# Nanobody substitutions against an SRPBCC domain-containing protein

The target is an SRPBCC domain-containing protein.

Target sequence: MEKMHFSIVIDAPKEKVWKTMLDEDTYRLWTDVFMPGSHYVGEWSEGSKILFLAPDESGKMSGMISRIKENRKYEYVSIEHRGEVEDGKEKEMEWAGALENYTFHEKDDKTEVLVDMDANEEFKEML

Starting nanobody, numbered sequentially along the chain: QVQLQESGGGLVQAGGSLRLSCAASGNRFRFYFMGWYRQAPGKEREFVAAINGIGLTEYADSVKGRFTISRDNAKNTVYLQMNSLKPEDTAVYYCASINTGYWGQGTQVTVSS

Structure prediction before any mutation:
Amino acid sequence: MEKMHFSIVIDAPKEKVWKTMLDEDTYRLWTDVFMPGSHYVGEWSEGSKILFLAPDESGKMSGMISRIKENRKYEYVSIEHRGEVEDGKEKEMEWAGALENYTFHEKDDKTEVLVDMDANEEFKEML
Amino acid sequence: QVQLQESGGGLVQAGGSLRLSCAASGNRFRFYFMGWYRQAPGKEREFVAAINGIGLTEYADSVKGRFTISRDNAKNTVYLQMNSLKPEDTAVYYCASINTGYWGQGTQVTVSS
């Protein structure tokens, strides 16, 4: 299986869902539930570098280095994962190229968020 | 560098349960999409279950309703609760980080009739 496929339905219009998920202040709030101190540094515009960060157990900053491959506002964002942050230091990784894609579909005043993961070529070859 | 280590495999009778664990070394587990895969002798490795960083899950049809994947980000660990086990579930079970391509070494699950 080369792609992972997840979905969730949220009882809100897609513009509100998009803004809540991506805007810096609300991003910090909803992600804190899963990972205390989660935030990002960077921009969501196409081609931008963005770091997804959180402190580790020792208080040192860790995270993912990513690049926004595509952004169609309120509709779709594609995130290419490229490397890791360890102790505040960035390192591009040989596994770079995996995609995490979000699609926002509005129906009946609700939003279905589809999450697709395109694995890197090394993972696909091992299957 | 991340290492993944599975545990919890063993021999169990049909209808029984097992809980597999996969511990990740390092501290970036919470950014990974995690999955369980299995390989029976002479067969291709196949998907079992996946969980993303925010807890959304996906299951192979053959295990849906019997297996539950979960994660504990504080412990850098993903779990596979396997209930109502069948002889067809006999395989080596592998943990993987899907977005990075890291794999564990596998743990054997044997379901006897």
């Amino acid at each position: 299986m080369e792609k992972m496929h997840f979905s969730i339905v949220i009882d809100a219009p897609k513009e509100k869902v998009w803004k809540t998920m991506l805007d810096e202040d609300t991003y910090r709030l909803w992600t804190d539930v899963f990972m205390p101190g989660s935030h990002y540094v960077g921009e969501w515009s196409e081609g931008s570098k963005i770091l997804f960060l959180a402190p580790d157990e020792s208080g040192k900053m860790s995270g993912m280095i990513s690049r926004i491959k595509e952004n169609r506002k309120y509709e779709y964002v594609s995130i290419e994962h490229r490397g890791e942050v360890e102790d505040g230091k960035e390192k591009e990784m040989e596994w770079a190229g995996a995609l995490e894609n979000y699609t926002f579909h509005e129906k009946d005043d609700k939003t279905e968020v589809l999450v697709d993961m395109d694995a890197n070529e090394e993972f696909k070859e091992m299957l | 560098q991340v290492q993944l280590q599975e545990s919890g495999g063993g021999l169990v009778q049909a209808g029984g349960s097992l809980r597999l664990s996969c511990a990740a070394s390092g501290n970036r587990f919470r950014f990974y999409f995690m999955g369980w895969y299995r390989q029976a002798p002479g067969k291709e490795r196949e998907f079992v279950a996946a969980i993303n960083g925010i807890g959304l899950t996906e299951y192979a049809d053959s295990v849906k309703g019997r297996f539950t994947i979960s994660r504990d980000n504080a412990k850098n660990t993903v779990y596979l609760q396997m209930n109502s086990l069948k002889p067809e579930d006999t395989a080596v079970y592998y943990c993987a980080s899907i977005n990075t391509g890291y794999w564990g070494q596998g743990t054997q699950v044997t379901v006897s009739s």

All complexes here are modeled, and the binding outcomes are predictions drawn from them, not measurements.

## N99->F

This substitution seems not to matter for predicted binding, so the starting sequence remains the working design. In CDR3, N99 rests against target M117. Phenylalanine keeps that contact and reaches target M64, H81, W95 and A98, but binder I98 and W103 both lose target F123. The gains and losses may cancel.

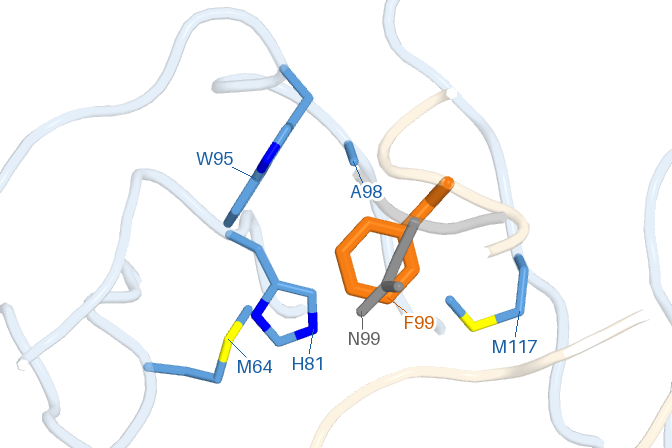
N99->F, with the old side chain gray, the new one orange, and target M64, H81, W95, A98 and M117 blue. These views use one predicted model apiece and draw its polar contacts as dashes; the text counts only contacts that most of the models share.

## N52->M + S97->L

Predicted binding stays put, and neither substitution is kept. In CDR2, methionine extends position 52 from target F6 to V115 and M117, while position 97 only grazes target F123 either way. Binder I98 gains a backbone hydrogen bond with target N120, but binder Y102 loses its bond to target W95 and binder N99 leaves M117, perhaps another even trade.

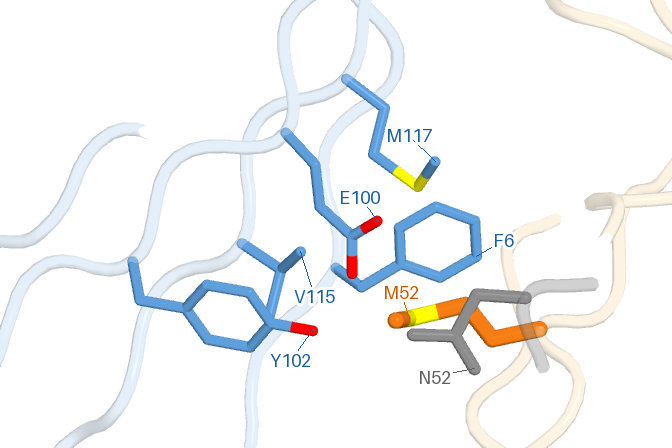
N52->M near target F6, V115 and M117.

## I54->Y

The predicted consequence is preserved binding, and the working design keeps I54. This CDR2 isoleucine lies against target W30 and F34. Tyrosine also covers target T31 and M35, while binder I98 loses target F123. The wider footprint brings no evident net benefit.

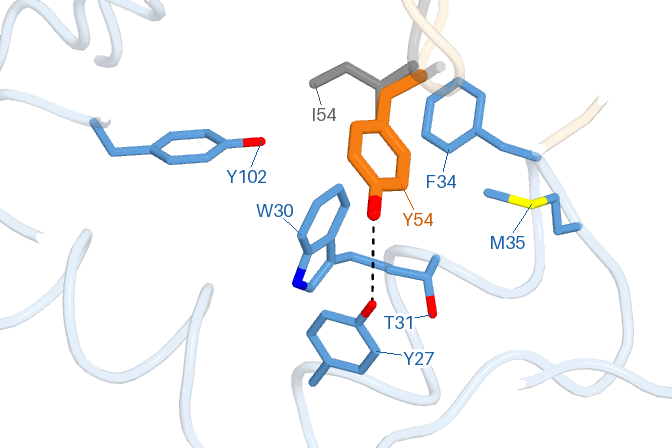
I54->Y beside target W30, T31, F34 and M35.

## N52->I + E58->K

With this pair, the modeled complex seems far more tightly bound, and the mutant becomes the working design. Both CDR2 positions keep touching target F6, with I52 adding target M117 and K58 adding target M4. Binder F33 and A50 also pick up M4, giving up target E100 and F6 respectively.

Isoleucine plausibly suits this greasy strand surface better than a polar amide, and lysine's long hydrocarbon stem can lie along methionine. Since the substitutions arrive together, neither can take the credit alone.

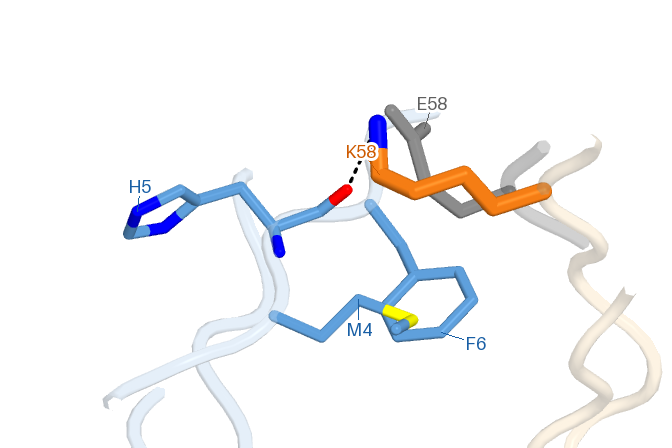
E58->K next to target M4, H5 and F6.

## S97->F

This one seems to hurt predicted binding, so S97 stays. The CDR3 serine only brushes target F123, and phenylalanine finds no lasting partner on the target. The ring adds bulk without adding interface, though the contacts do not really explain the drop.

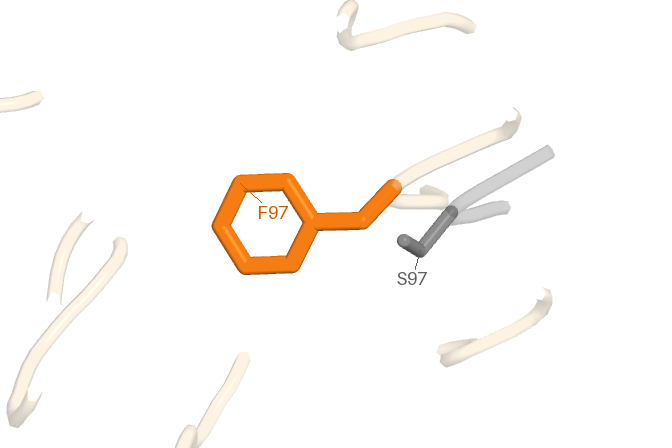
S97->F, with no target residue near enough to draw.

## A96->V + G101->M

Predicted binding goes down sharply, and the pair is discarded. In CDR3, methionine turns the glancing contacts of G101 into packing against target N120, F123 and M126. Valine, however, loses the contact A96 has with F123. Binder I98 also loses its backbone bond to N120, and binder I52 leaves target M117. Added bulk at either position may unseat the loop.

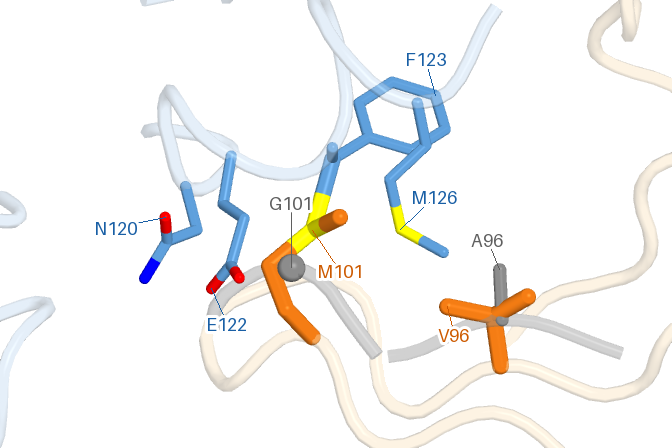
A96->V + G101->M near target N120, E122, F123 and M126.

## I52->A

The expected consequence is greatly weakened binding, so I52 stays. Alanine still touches target F6 but no longer reaches target M117. This mutant isolates position 52 and suggests that it needs enough hydrophobic volume to bridge those residues.

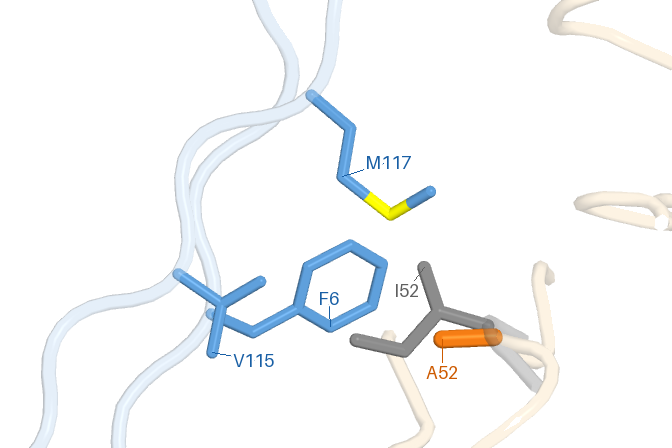
I52->A facing target F6, V115 and M117.

## Y32->I + I52->V

With these substitutions, the modeled complex seems more loosely bound, and neither carries forward. CDR1's Y32 has no stable target contact in the working design, whereas isoleucine meets target M35. V52 retains target F6 and M117, but binder N73 loses its hydrogen bond to the backbone of target F34. That loss or valine's smaller volume could be responsible.

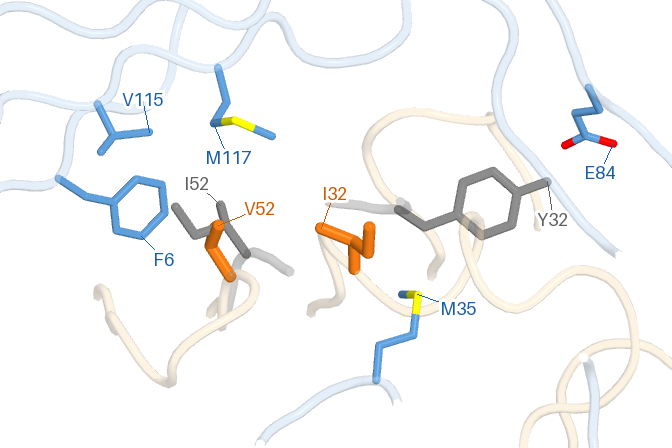
Y32->I + I52->V with target F6, M35, E84, V115 and M117.

## F31->Y

The added hydroxyl seems to make little difference to predicted binding, and F31 stays. In the working design, this CDR1 phenylalanine has no persistent partner. Tyrosine settles against target F52, G63 and M64 and hydrogen-bonds to the F52 backbone. The cost of stripping water from the hydroxyl may offset these gains.

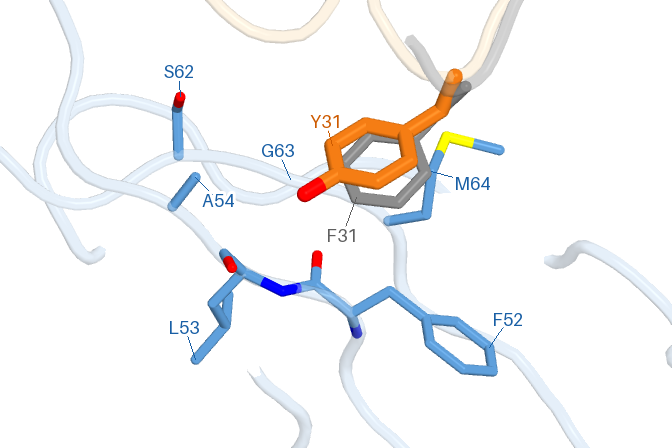
F31->Y near target F52, G63 and M64.

## G101->H

Computed binding goes down, so the working design keeps glycine. Where G101 only skims the surface, histidine contacts target W95 and hydrogen-bonds to target N120 and E122. Meanwhile binder K58 loses target M4, and binder N73 loses its bond to target F34. Making room for a side chain here may disturb distant contacts.

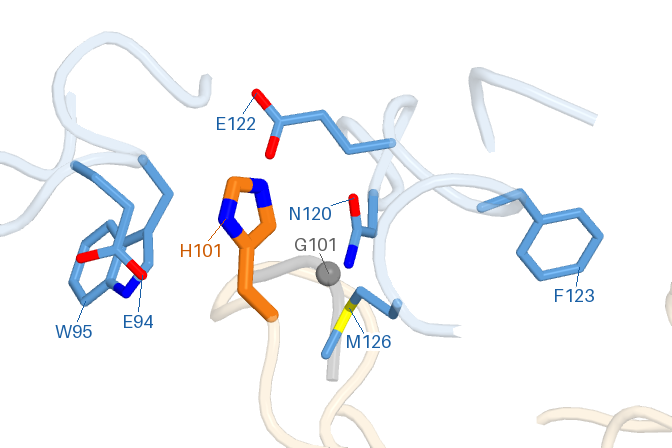
G101->H among target W95, N120, E122 and F123.

## F33->W

The predicted result is much weaker binding, and F33 is retained. This CDR1 ring sits on target M4, F6 and M117. Tryptophan gives up M4 and reaches target E100, V115 and D116, and the whole pose shifts. Binder Y37, A50 and I52 lose target F123, M4 and M117 respectively, suggesting that the larger ring fits only by displacing its neighbors.

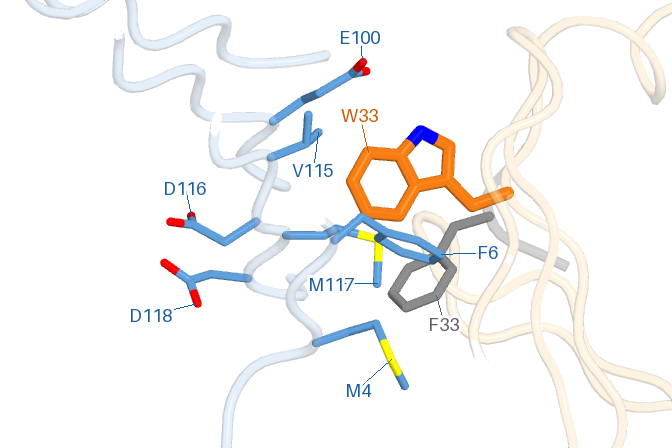
F33->W with target M4, F6, E100, V115 and M117.

## Y32->W + G101->V

With this pair, the modeled complex seems far more loosely bound, and the working design is unchanged. Both positions go from little or no contact to packing, W32 against target F34 and M35, and V101 against target E122. Yet binder I52 loses target M117, and binder N73 loses its bond to F34. The same losses accompany A96->V + G101->M, which casts suspicion on position 101 without clearing tryptophan.

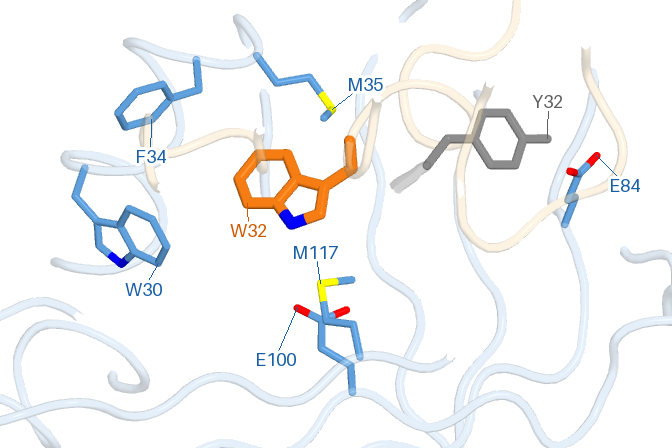
Y32->W near target W30, F34 and M35.

## R30->S

This substitution seems to help predicted binding greatly, and it joins I52 and K58 in the working design. Although R30 touches the target in the starting complex, it has no dependable contact by this stage. Serine hydrogen-bonds to target E84 and sits against target W95. Binder N27 gains a hydrogen bond to target E86, binder Y32 meets target H81, and binder F33 adds target A119.

Trading a long, idle side chain for a short hydrogen-bond donor probably lets CDR1 settle against this acidic patch.

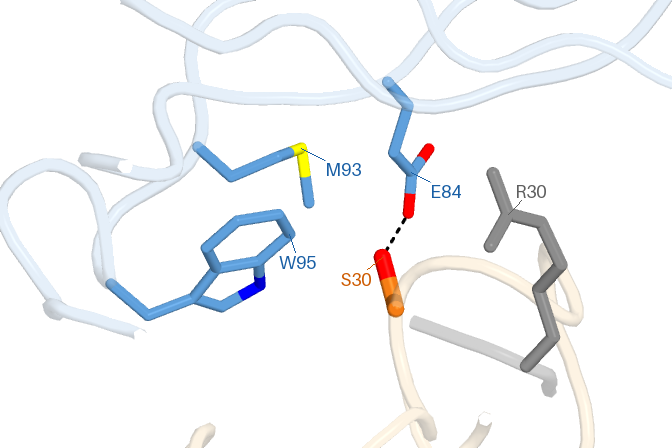
R30->S near target E84, M93 and W95, with the old binder overlaid on the new pose.

## I54->S

Predicted binding falls steeply, so I54 stays. Isoleucine now lies against target W30 and target Y102, and serine keeps only W30. Binder N27 loses its bond to target E86, and binder Y32 leaves target M64 and H81. A small polar group likely covers this aromatic patch poorly, with effects that reach CDR1.

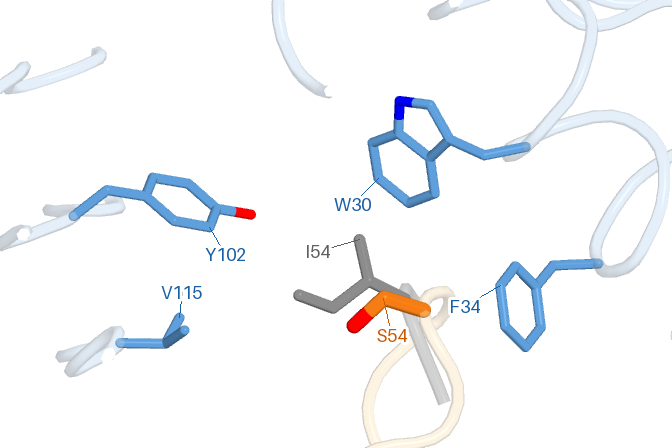
I54->S facing target W30, F34, Y102 and V115.

## S30->M + I52->M

The computed consequence is severely weakened binding, and both are dropped. M52 touches target F6, V115 and M117, just as I52 now does. M30 abandons target E84 and W95 for target T31 and M35, while binder F29 loses target M35 and L53. Position 30 is the likelier cause, since methionine cannot replace serine's hydrogen bond and M52 appears in an earlier neutral pair.

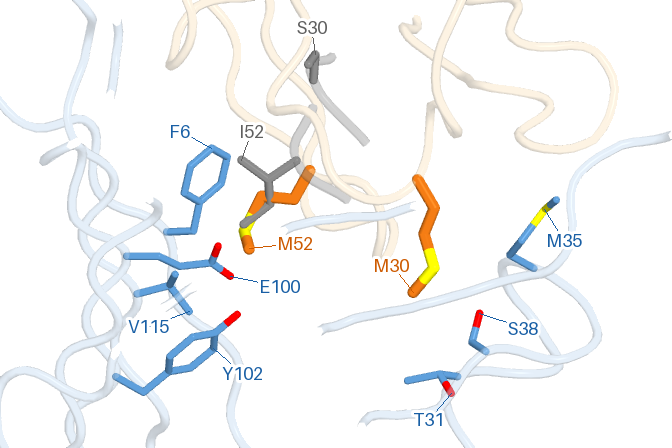
S30->M + I52->M with target F6, T31, M35 and V115.

## R28->I

With isoleucine here, the modeled complex seems much more loosely bound, so R28 stays. This CDR1 arginine lies along target M35 and D56 and hydrogen-bonds to the backbone of target P55. Isoleucine keeps only M35, and binder N27 loses its bond to target E86. Arginine's reach and positively charged, hydrogen-donating tip probably suit this acidic stretch.

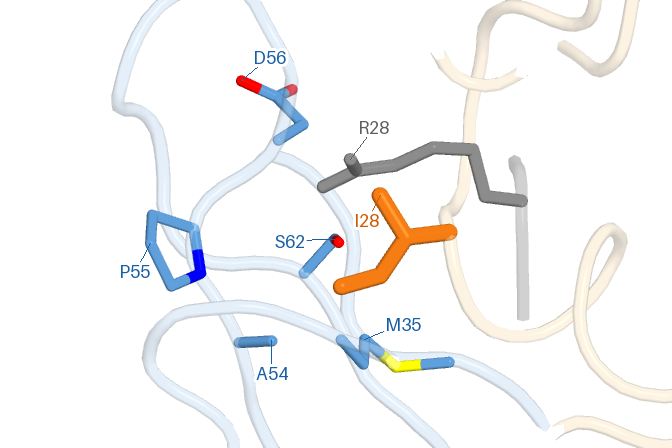
R28->I beside target M35, P55 and D56.

## I54->N + A96->I

This pair seems to hurt predicted binding badly and is not kept. Asparagine loses target Y102 and scarcely reaches target W30, while I96 loses alanine's contact with target F123. Both echo earlier mutants, with a polar residue at 54 and a branched one at 96, so either could contribute.

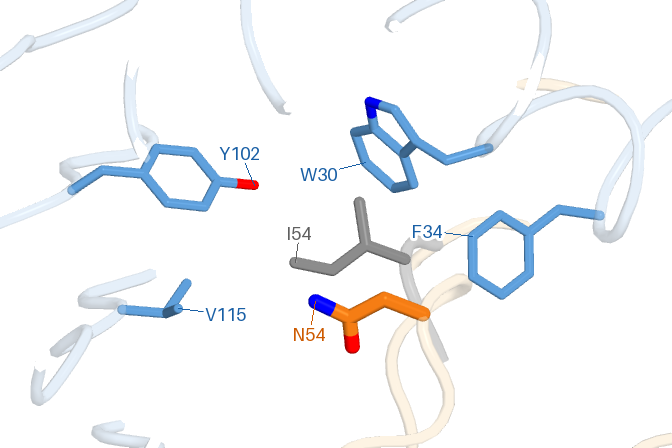
I54->N near target W30, F34, Y102 and V115.

## Y32->P

Expected binding goes down, and Y32 stays. Tyrosine now spans target M64, H81 and M117, whereas proline touches only M64. The missing ring surface is a plausible cause, and proline may also constrain the CDR1 backbone.

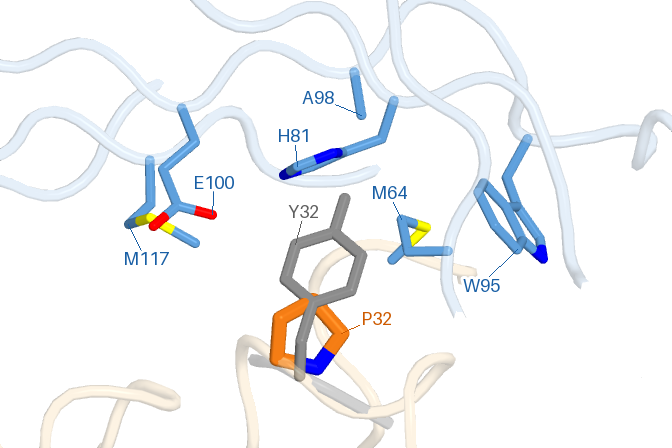
Y32->P with target M64, H81, W95 and M117.

## What this target wants from a binder

The best design carries R30->S + N52->I + E58->K and is predicted to bind far better than the start, with a confidently modeled interface.

Its sequence is: QVQLQESGGGLVQAGGSLRLSCAASGNRFSFYFMGWYRQAPGKEREFVAAIIGIGLTKYADSVKGRFTISRDNAKNTVYLQMNSLKPEDTAVYYCASINTGYWGQGTQVTVSS

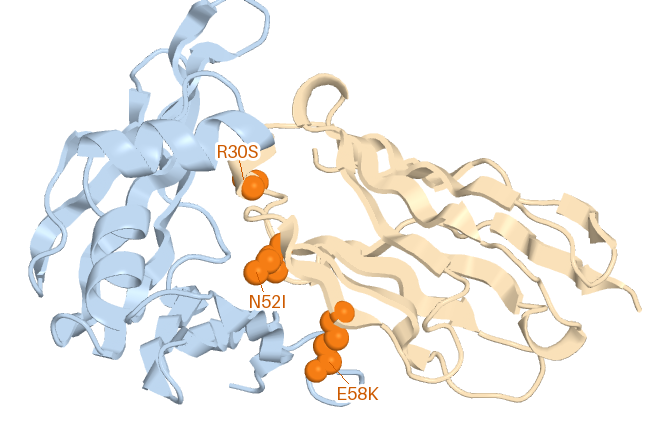
The whole final complex, with the target pale blue, the binder pale orange and the substituted side chains as orange spheres.

The predictions favor hydrophobic coverage of target M4, F6, V115 and M117. On the binder, that means phenylalanine at 33 and an isoleucine-sized residue at 52, supported by A50, L56 and the stem of K58. Position 54 does best with a sizable, mostly nonpolar side chain against target W30.

In CDR1, they favor arginine at 28, a small hydrogen-bonding residue at 30 facing target E84, and tyrosine at 32, while binder F29 nestles among target M35, F52 and M64. Around target F123, binder Y37, A96, I98 and W103 supply the packing.

The models argue against enlarging binder F33, A96 or G101, placing phenylalanine at 97, trimming 52 to alanine, or putting a small polar residue at 54, although the evidence at 96 comes only from paired substitutions. Bigger side chains often gain local contacts without improving predicted binding, so check what the rest of the interface gives up.